Engineer: How does a small protein grip a helical surface where oily side chains lie among charged and polar ones? The target is a DUF2470 domain-containing protein from unclassified Salinibacterium.

Target sequence: MTSTPTTAPRATPTMRPMSSARGSMKKVCQGPPTLLGRTARSRATIVVMSIFSDDVVQAITSYMNSSQPDTTLLIAQVHGNSPTAESAIMATFDEHRAVFTVTTPDGVDDVEVPWSRPLKFRDEVRAELFRLFETAVTGE

Starting 65-residue minibinder: MKKIKLSRRERRLIEIFRAGMEAGFDAILDVVDGGLPELIEEVIRELNAEMKEMREEFKKEEEQQ

Computed backbone of the complex, before any changes:
């Protein structure tokens, strides 16, 4: 009854290597260059999801990136499962996780590291960063 | 990759970094609470200088051996 199957579609999904996100990811391809302070906030979404003000987030991430870059890298390597990372920055955080942007020999990527519990106070961010650092150093 | 335990020297350096992080968070957040976030970079520069001095003093202490 069925005589011949239709010629199989041999179109491999054509994926643009880098800009495939353009059509569907108006949001963020890689993040860093575009996010860098011009379009930093999709305020409607970010504000709803975070209890920390933008000023607090920027102050803490700036401190970690400028004064504690080795600690930041180690946390991202161990807890972000990026052992080949050569550098990292703490890109942002909210009450559930921190986001690090790592640079590896293969390129730049974002990794998330959850806190041990949802946070309520900014002092807990400091405590969680200490916990992550200590466990990364000791292997515990 | 299991790492062996840290030496006593490494643990002391970590304690120095920990103290700097605690002071650094307080100093940075005081700037935000004071409504002067443009001063954060200056405060960070001062904290970095203090951290560098502490590390150098620790190294000198070890060498007086």
């Amino acid at each position: 009854m069925t005589s011949t199957p239709t010629t199989a579609p041999r179109a491999t999904p054509t994926m643009r290597p880098m800009s495939s996100a353009r059509g569907s990811m108006k949001k963020v391809c890689q993040g860093p260059p575009t996010l860098l302070g011009r379009t930093a906030r999709s305020r409607a979404t970010i504000v709803v999801m975070s209890i920390f003000s933008d000023d607090v987030v920027q102050a803490i991430t700036s401190y970690m990136n400028s004064s504690q870059p080795d600690t930041t890298l180690l946390i991202a390597q161990v807890h972000g499962n990026s052992p080949t990372a050569e550098s990292a920055i703490m890109a942002t955080f909210d009450e559930h996780r921190a986001v690090f942007t790592v640079t590896t020999p293969d390129g730049v990527d974002d990794v998330e590291v959850p806190w041990s519990r949802p946070l309520k106070f900014r002092d807990e961010v400091r405590a969680e960063l200490f916990r992550l650092f200590e466990t990364a150093v000791t292997g515990e | 990759m299991k790492k062996i335990k840290l030496s006593r020297r490494e643990r002391r350096l970590i304690e120095i970094f920990r103290a700097g992080m605690e002071a650094g968070f307080d100093a940075i957040l005081d700037v935000v609470d004071g409504g002067l976030p443009e001063l954060i970079e200056e405060v960070i520069r001062e904290l970095n200088a203090e951290m560098k001095e502490m590390r150098e003093e620790f190294k000198k202490e070890e060498e007086q051996q």

Analyst: It has to cover the oily patches without stranding polar groups away from water. All structures and binding changes here are computed, not measured.

Engineer: Take binder mutations Arg18Pro+Asp26Asn, in helix 1. Arg18 touches target Phe130, and Asp26 pairs with target Arg126.

Analyst: Computed binding is about unchanged, so the start remains the working design. Pro18 still meets Phe130, and the salt bridge goes, suggesting it is dispensable.

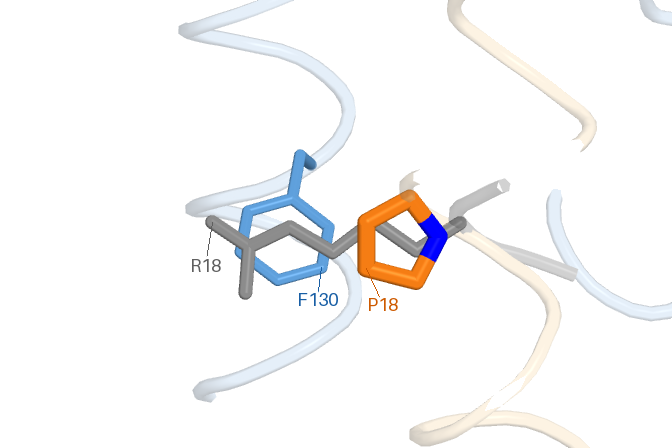
Arg18Pro beside target Phe130, with the old side chain gray, the new orange and the target blue. In every panel, a dashed line is a polar contact in that particular model; the text follows the consensus of the predictions, so the two can differ.

Engineer: Met21Leu+Val32Ile? Met21 contacts target Met64, Leu129 and Phe130, and Val32 contacts target Asp55.

Analyst: The modelled interface holds level, and neither is kept. Leu21 trades Met64 for target Arg126, while Ile32 adds target Val56, so gains may offset losses.

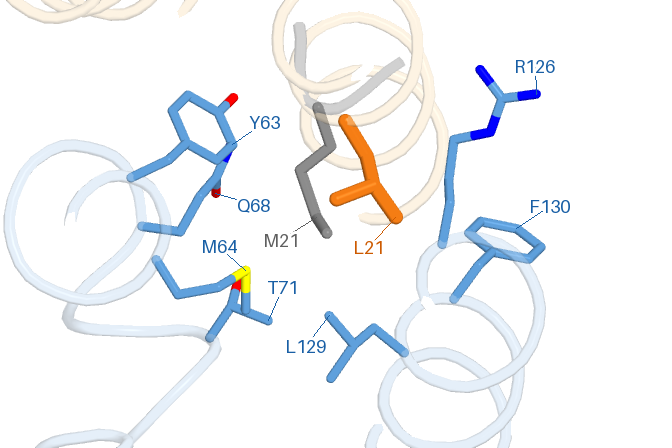
Met21Leu among target Met64, Arg126, Leu129 and Phe130.

Engineer: Leu6Met+Arg11Glu, where neither original residue has a steady target partner?

Analyst: This candidate ties in silico and is set aside. Met6 reaches target Thr138 from a loop, apparently to little effect, and Glu11 stays unengaged.

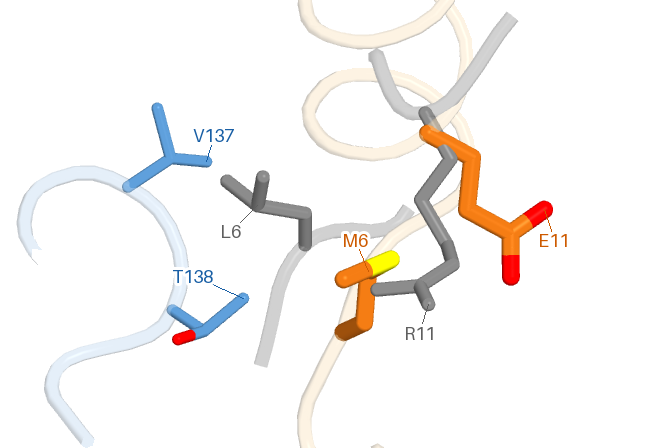
Leu6Met+Arg11Glu with target Val137 and Thr138.

Engineer: Phe25Met? The ring sits among target Ile60, Tyr63, Met64, Arg126 and Leu129.

Analyst: Predicted binding is similar, and Phe25 stays. The pose is too uncertain to show whether methionine fills the same space.

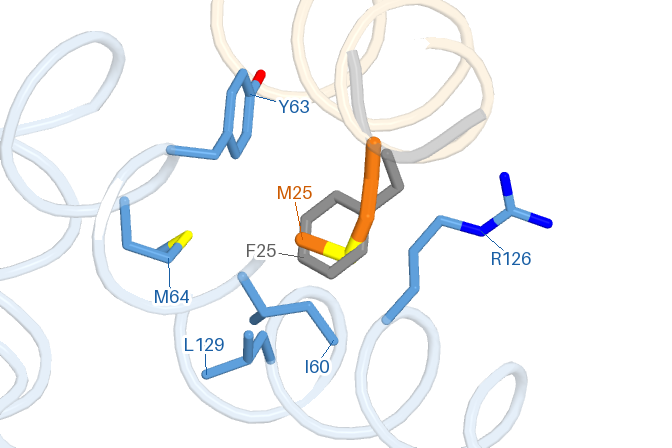
Phe25Met among target Ile60, Tyr63, Met64, Arg126 and Leu129.

Engineer: Arg18Met+Ile40Tyr? Arg18 lies against target Phe130, and Ile40, in helix 2, against target Ala59.

Analyst: The pair underperforms in silico. Tyrosine may be too bulky, but there is no reliable pose, and neither mutation is isolated.

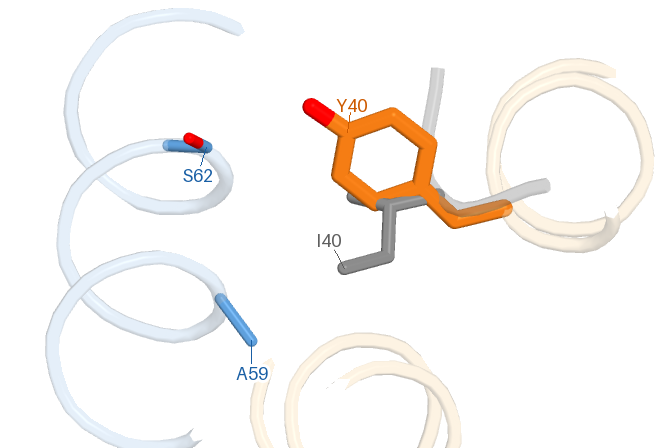
Ile40Tyr, overlaid on the earlier pose, near target Ala59 and Ser62.

Engineer: Leu29Phe+Asn48Ser? Leu29 touches target Val56, Ile60 and Arg122, while Asn48 hydrogen-bonds to target Ser67.

Analyst: The modelled interface improves, and both enter the working design. Phe29 retains Ile60 and Arg122. Ser48 still bonds to Ser67 and adds hydrogen bonds to the target backbone at Ser66 and Ser67. Its shorter side chain may let helix 2 settle closer, though either mutation could be responsible.

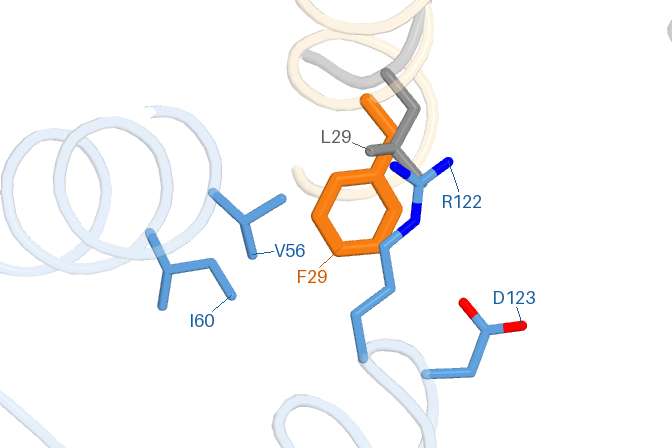
Leu29Phe near target Val56, Ile60, Arg122 and Asp123.

Engineer: Met21Phe? Met21 now touches target Met64, Arg126 and Leu129.

Analyst: It is predicted to bind more tightly and is carried forward. The ring contacts target Met64, Gln68, Thr71, Leu129 and Phe130, probably filling the space between the target's helices more fully than methionine or leucine.

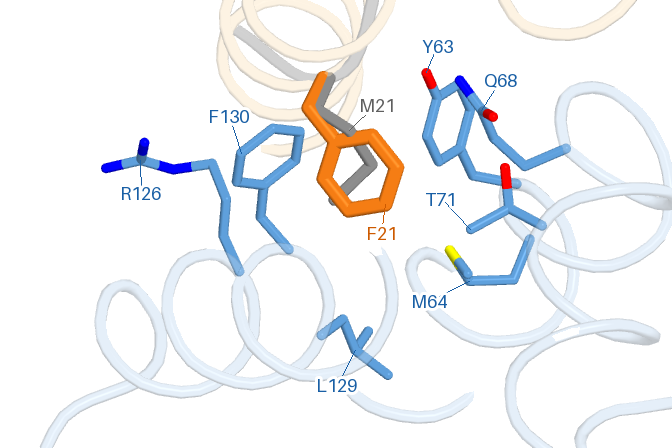
Met21Phe among target Met64, Gln68, Thr71, Leu129 and Phe130.

Engineer: What about Arg18Leu alone, at the contact with target Phe130?

Analyst: Computed binding drops sharply. No dependable pose explains why, and lost charge is an incomplete answer, since the proline candidate is tolerated.

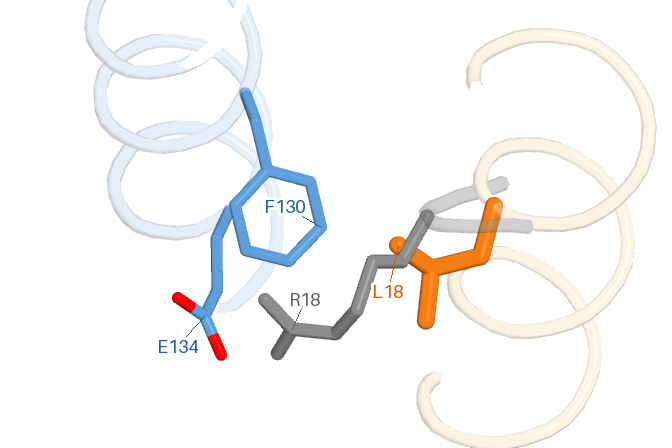
Arg18Leu near target Phe130 and Glu134.

Engineer: Phe25Leu, replacing the ring against target Ile60, Tyr63, Met64 and Arg126?

Analyst: The modelled interface deteriorates greatly. The binder's placement is uncertain, but short, branched leucine may fit less well than a ring or flexible methionine.

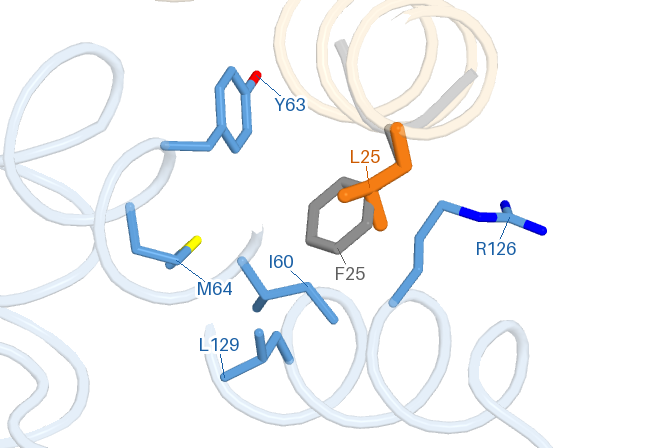
Phe25Leu, overlaid on the earlier pose, near target Ile60, Tyr63, Met64 and Arg126.

Engineer: Arg18Leu+Leu36Asp? Arg18 meets target Phe130, and loop residue Leu36 meets target Met25.

Analyst: This is predicted to bind more weakly. The binder shifts, Leu18 touches target Phe130 and Phe133, and Asp36 has no steady partner. Binder Leu6, Ile14 and Phe17 also lose contacts, which may contribute.

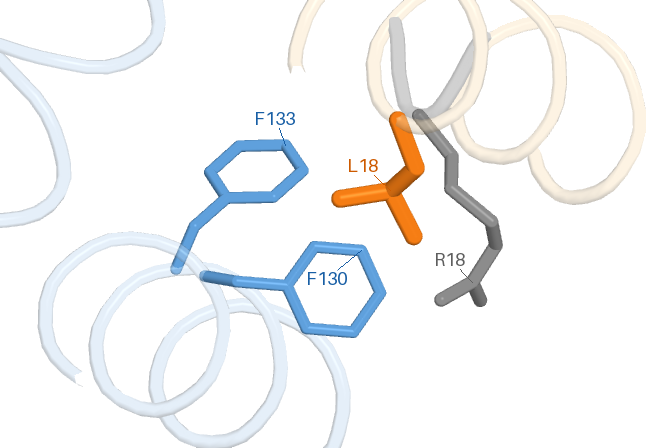
Arg18Leu beside target Phe130 and Phe133.

Engineer: Phe17Tyr, adding a hydroxyl to the ring that touches target Phe133?

Analyst: Computed binding goes up greatly, and Tyr17 joins the working design. In a shifted pose it keeps Phe133 and hydrogen-bonds to target Asp70. Tyrosine plausibly suits this border between aromatic and polar surface, though the bond alone may not explain the gain.

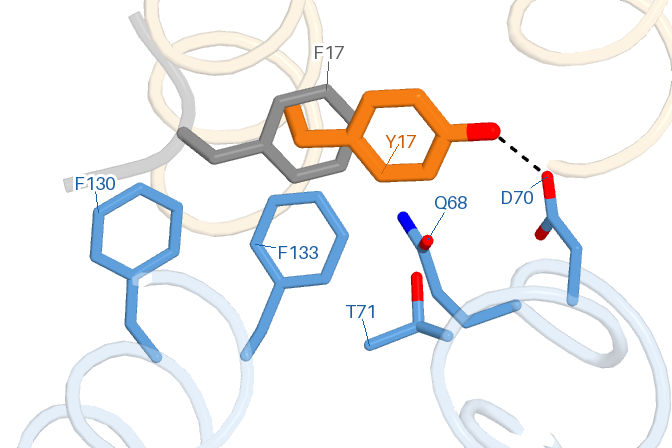
Phe17Tyr near target Gln68, Asp70, Thr71 and Phe133.

Engineer: Tyr17Glu+Phe29Trp? Tyr17 has those two partners, and Phe29 rests against target Ile60 and Arg122.

Analyst: It underperforms badly in silico. The pose moves, Trp29 adds target Val56, and Glu17 keeps Phe133 but loses Asp70. The two acids may repel, although tryptophan's bulk could also matter.

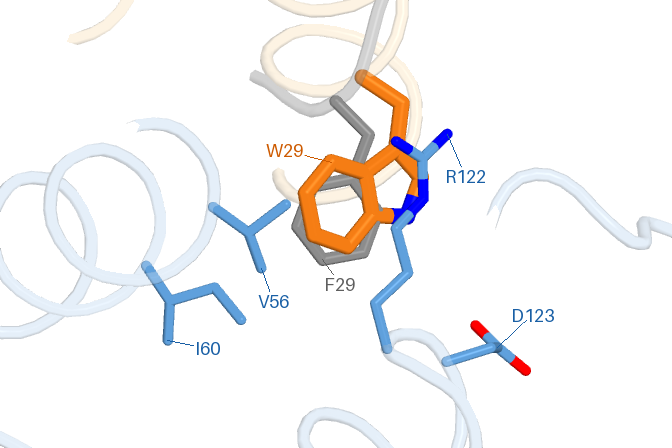
Phe29Trp near target Val56, Ile60, Arg122 and Asp123.

Engineer: Arg18Leu+Ser48Ile? Arg18 now pairs with target Glu134 besides touching Phe130, and Ser48 bonds to target Ser66 and Ser67.

Analyst: Predicted binding is much weaker. Leu18 loses the salt bridge, and Ile48 touches both serines without hydrogen bonding. Both losses may count, but Arg18Leu is already costly alone.

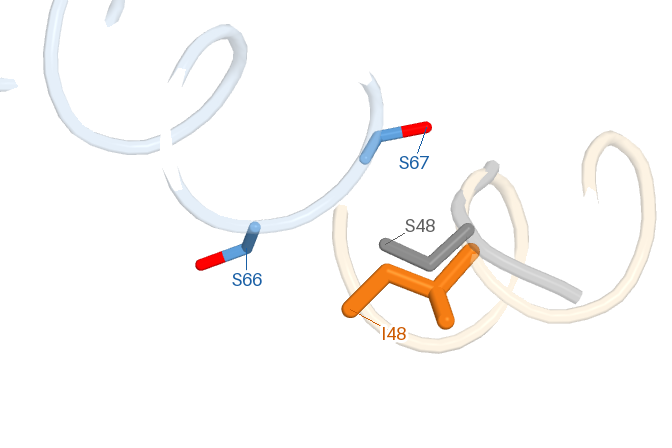
Ser48Ile beside target Ser66 and Ser67.

Engineer: Met1Pro+Leu13Glu? Met1 has no lasting contact, while Leu13 touches target Val137.

Analyst: Computed binding falls steeply. The binder shifts, and neither new residue holds the target. Putting a charge beside oily Val137 is the likelier cause, though it is not isolated.

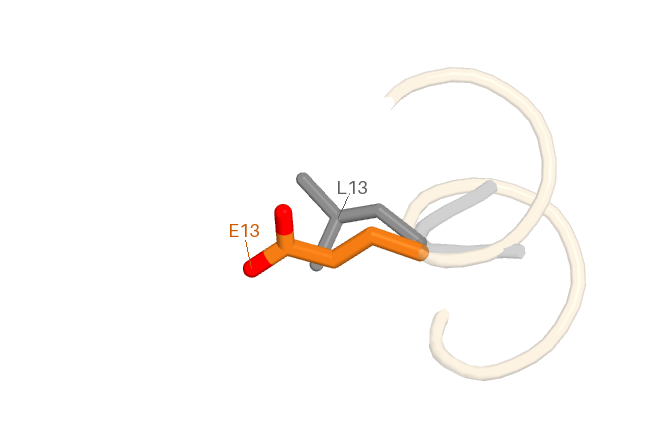
Leu13Glu, with no target residue close enough to draw.

Engineer: Binder Arg55Ala, where helix 2 forms a salt bridge with target Asp70?

Analyst: The modelled interface deteriorates severely. Ala55 loses contact, the pose moves, and binder Ile14 and Gly20 lose partners too. A long polar side chain here may help position the binder.

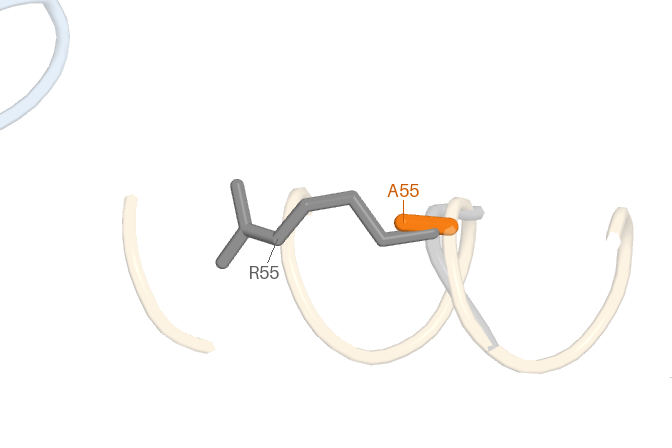
Arg55Ala, with no target residue near enough to show.

Engineer: Asp33Glu, lengthening the acid paired with target Arg122?

Analyst: Computed binding goes down. The bridge survives, but the binder shifts and its Val32 leaves target Asp55, suggesting that reach matters as well as charge.

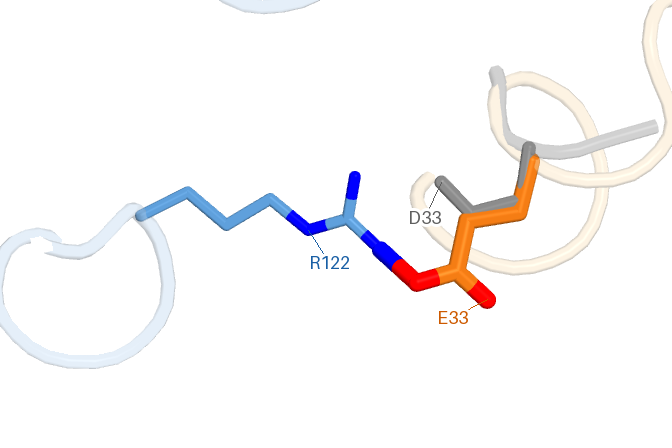
Asp33Glu beside target Arg122.

Engineer: Phe25Leu+Ser48Asn? Phe25 contacts target Ile60, Tyr63, Met64 and Arg126, and Ser48 bonds to target Ser66 and Ser67.

Analyst: This candidate is predicted to bind far more weakly. Leu25 loses Met64, and Asn48 keeps a bond to Ser67 but loses the backbone bonds. Poorer filling and hydrogen bonding may both contribute.

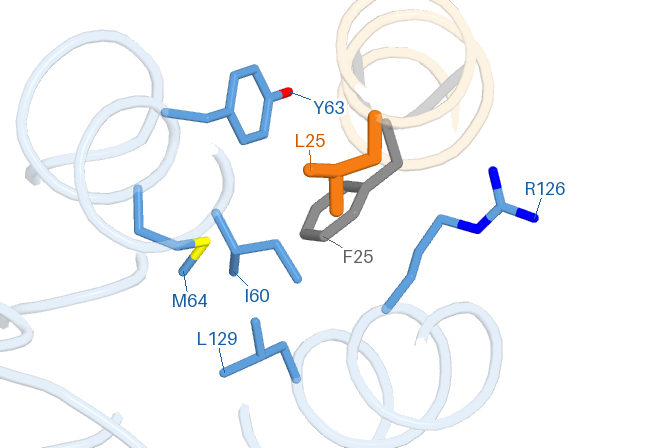
Phe25Leu among target Ile60, Tyr63, Met64 and Arg126.

Engineer: Ala23Arg+Ile40Leu? Ala23 has no steady partner, and Ile40 touches target Ala59.

Analyst: The pair outperforms the working design in silico, and both are kept. Leu40 adds target Gln58, perhaps through a better-fitting shape. Arg23 makes no steady contact, but an indirect contribution remains possible.

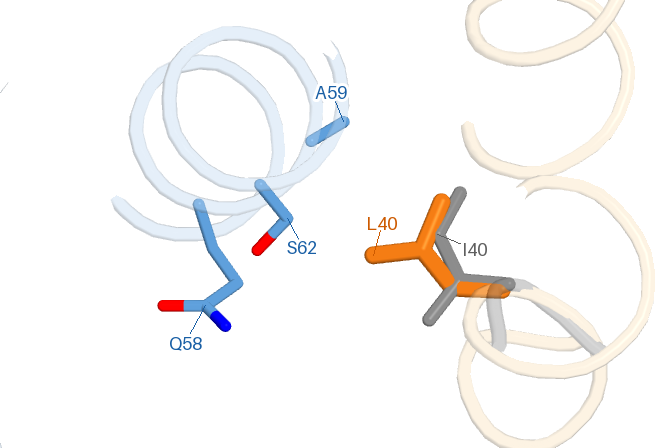
Ile40Leu near target Gln58, Ala59 and Ser62.

Engineer: Binder Arg55Gln, at the salt bridge to target Asp70?

Analyst: Computed binding hardly moves, so arginine stays. Gln55 only grazes Asp70, and binder Tyr17 loses its contact and hydrogen bond there. Neither link to Asp70 therefore seems indispensable in this design, and the contacts don't explain why glutamine is tolerated.

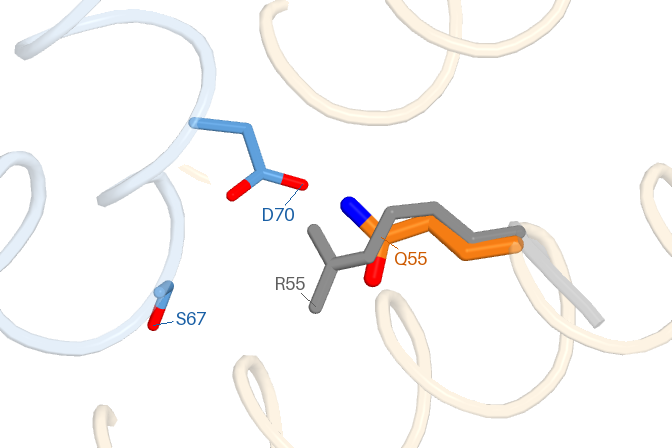
Arg55Gln near target Ser67 and Asp70.

Engineer: Which design comes out best overall?

Analyst: The one carrying Phe17Tyr+Met21Phe+Ala23Arg+Leu29Phe+Ile40Leu+Asn48Ser. It is predicted to bind far more tightly than the start, with a confidently modelled interface.

Final sequence: MKKIKLSRRERRLIEIYRAGFERGFDAIFDVVDGGLPELLEEVIRELSAEMKEMREEFKKEEEQQ

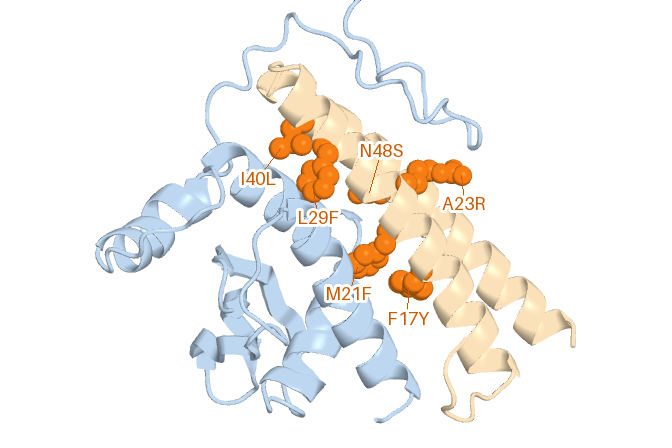
The final complex, target pale blue and binder pale orange, with side chains that differ from the start as orange spheres.

Engineer: What does this target want from a binder?

Analyst: The predictions favor an aromatic face on helix 1. Tyr17 spans target Asp70 and Phe133, and Phe21 lies among target Met64, Leu129 and Phe130, each supported by a single mutation. Phe25 covers target Ile60 and Tyr63, although methionine may be tolerated there. Paired mutations give less direct support for Phe29, oily Leu13 and Leu40, and a small hydrogen-bonding Ser48 against target Ser66 and Ser67.

Around that core, they favor binder Arg18 by target Phe130, short acidic Asp33 by target Arg122, and a long polar residue at binder position 55. They argue against leucine at 18 or 25, glutamate at 33 and alanine at 55, and more tentatively against acids at 13 or 17, tyrosine at 40 and larger side chains at 48.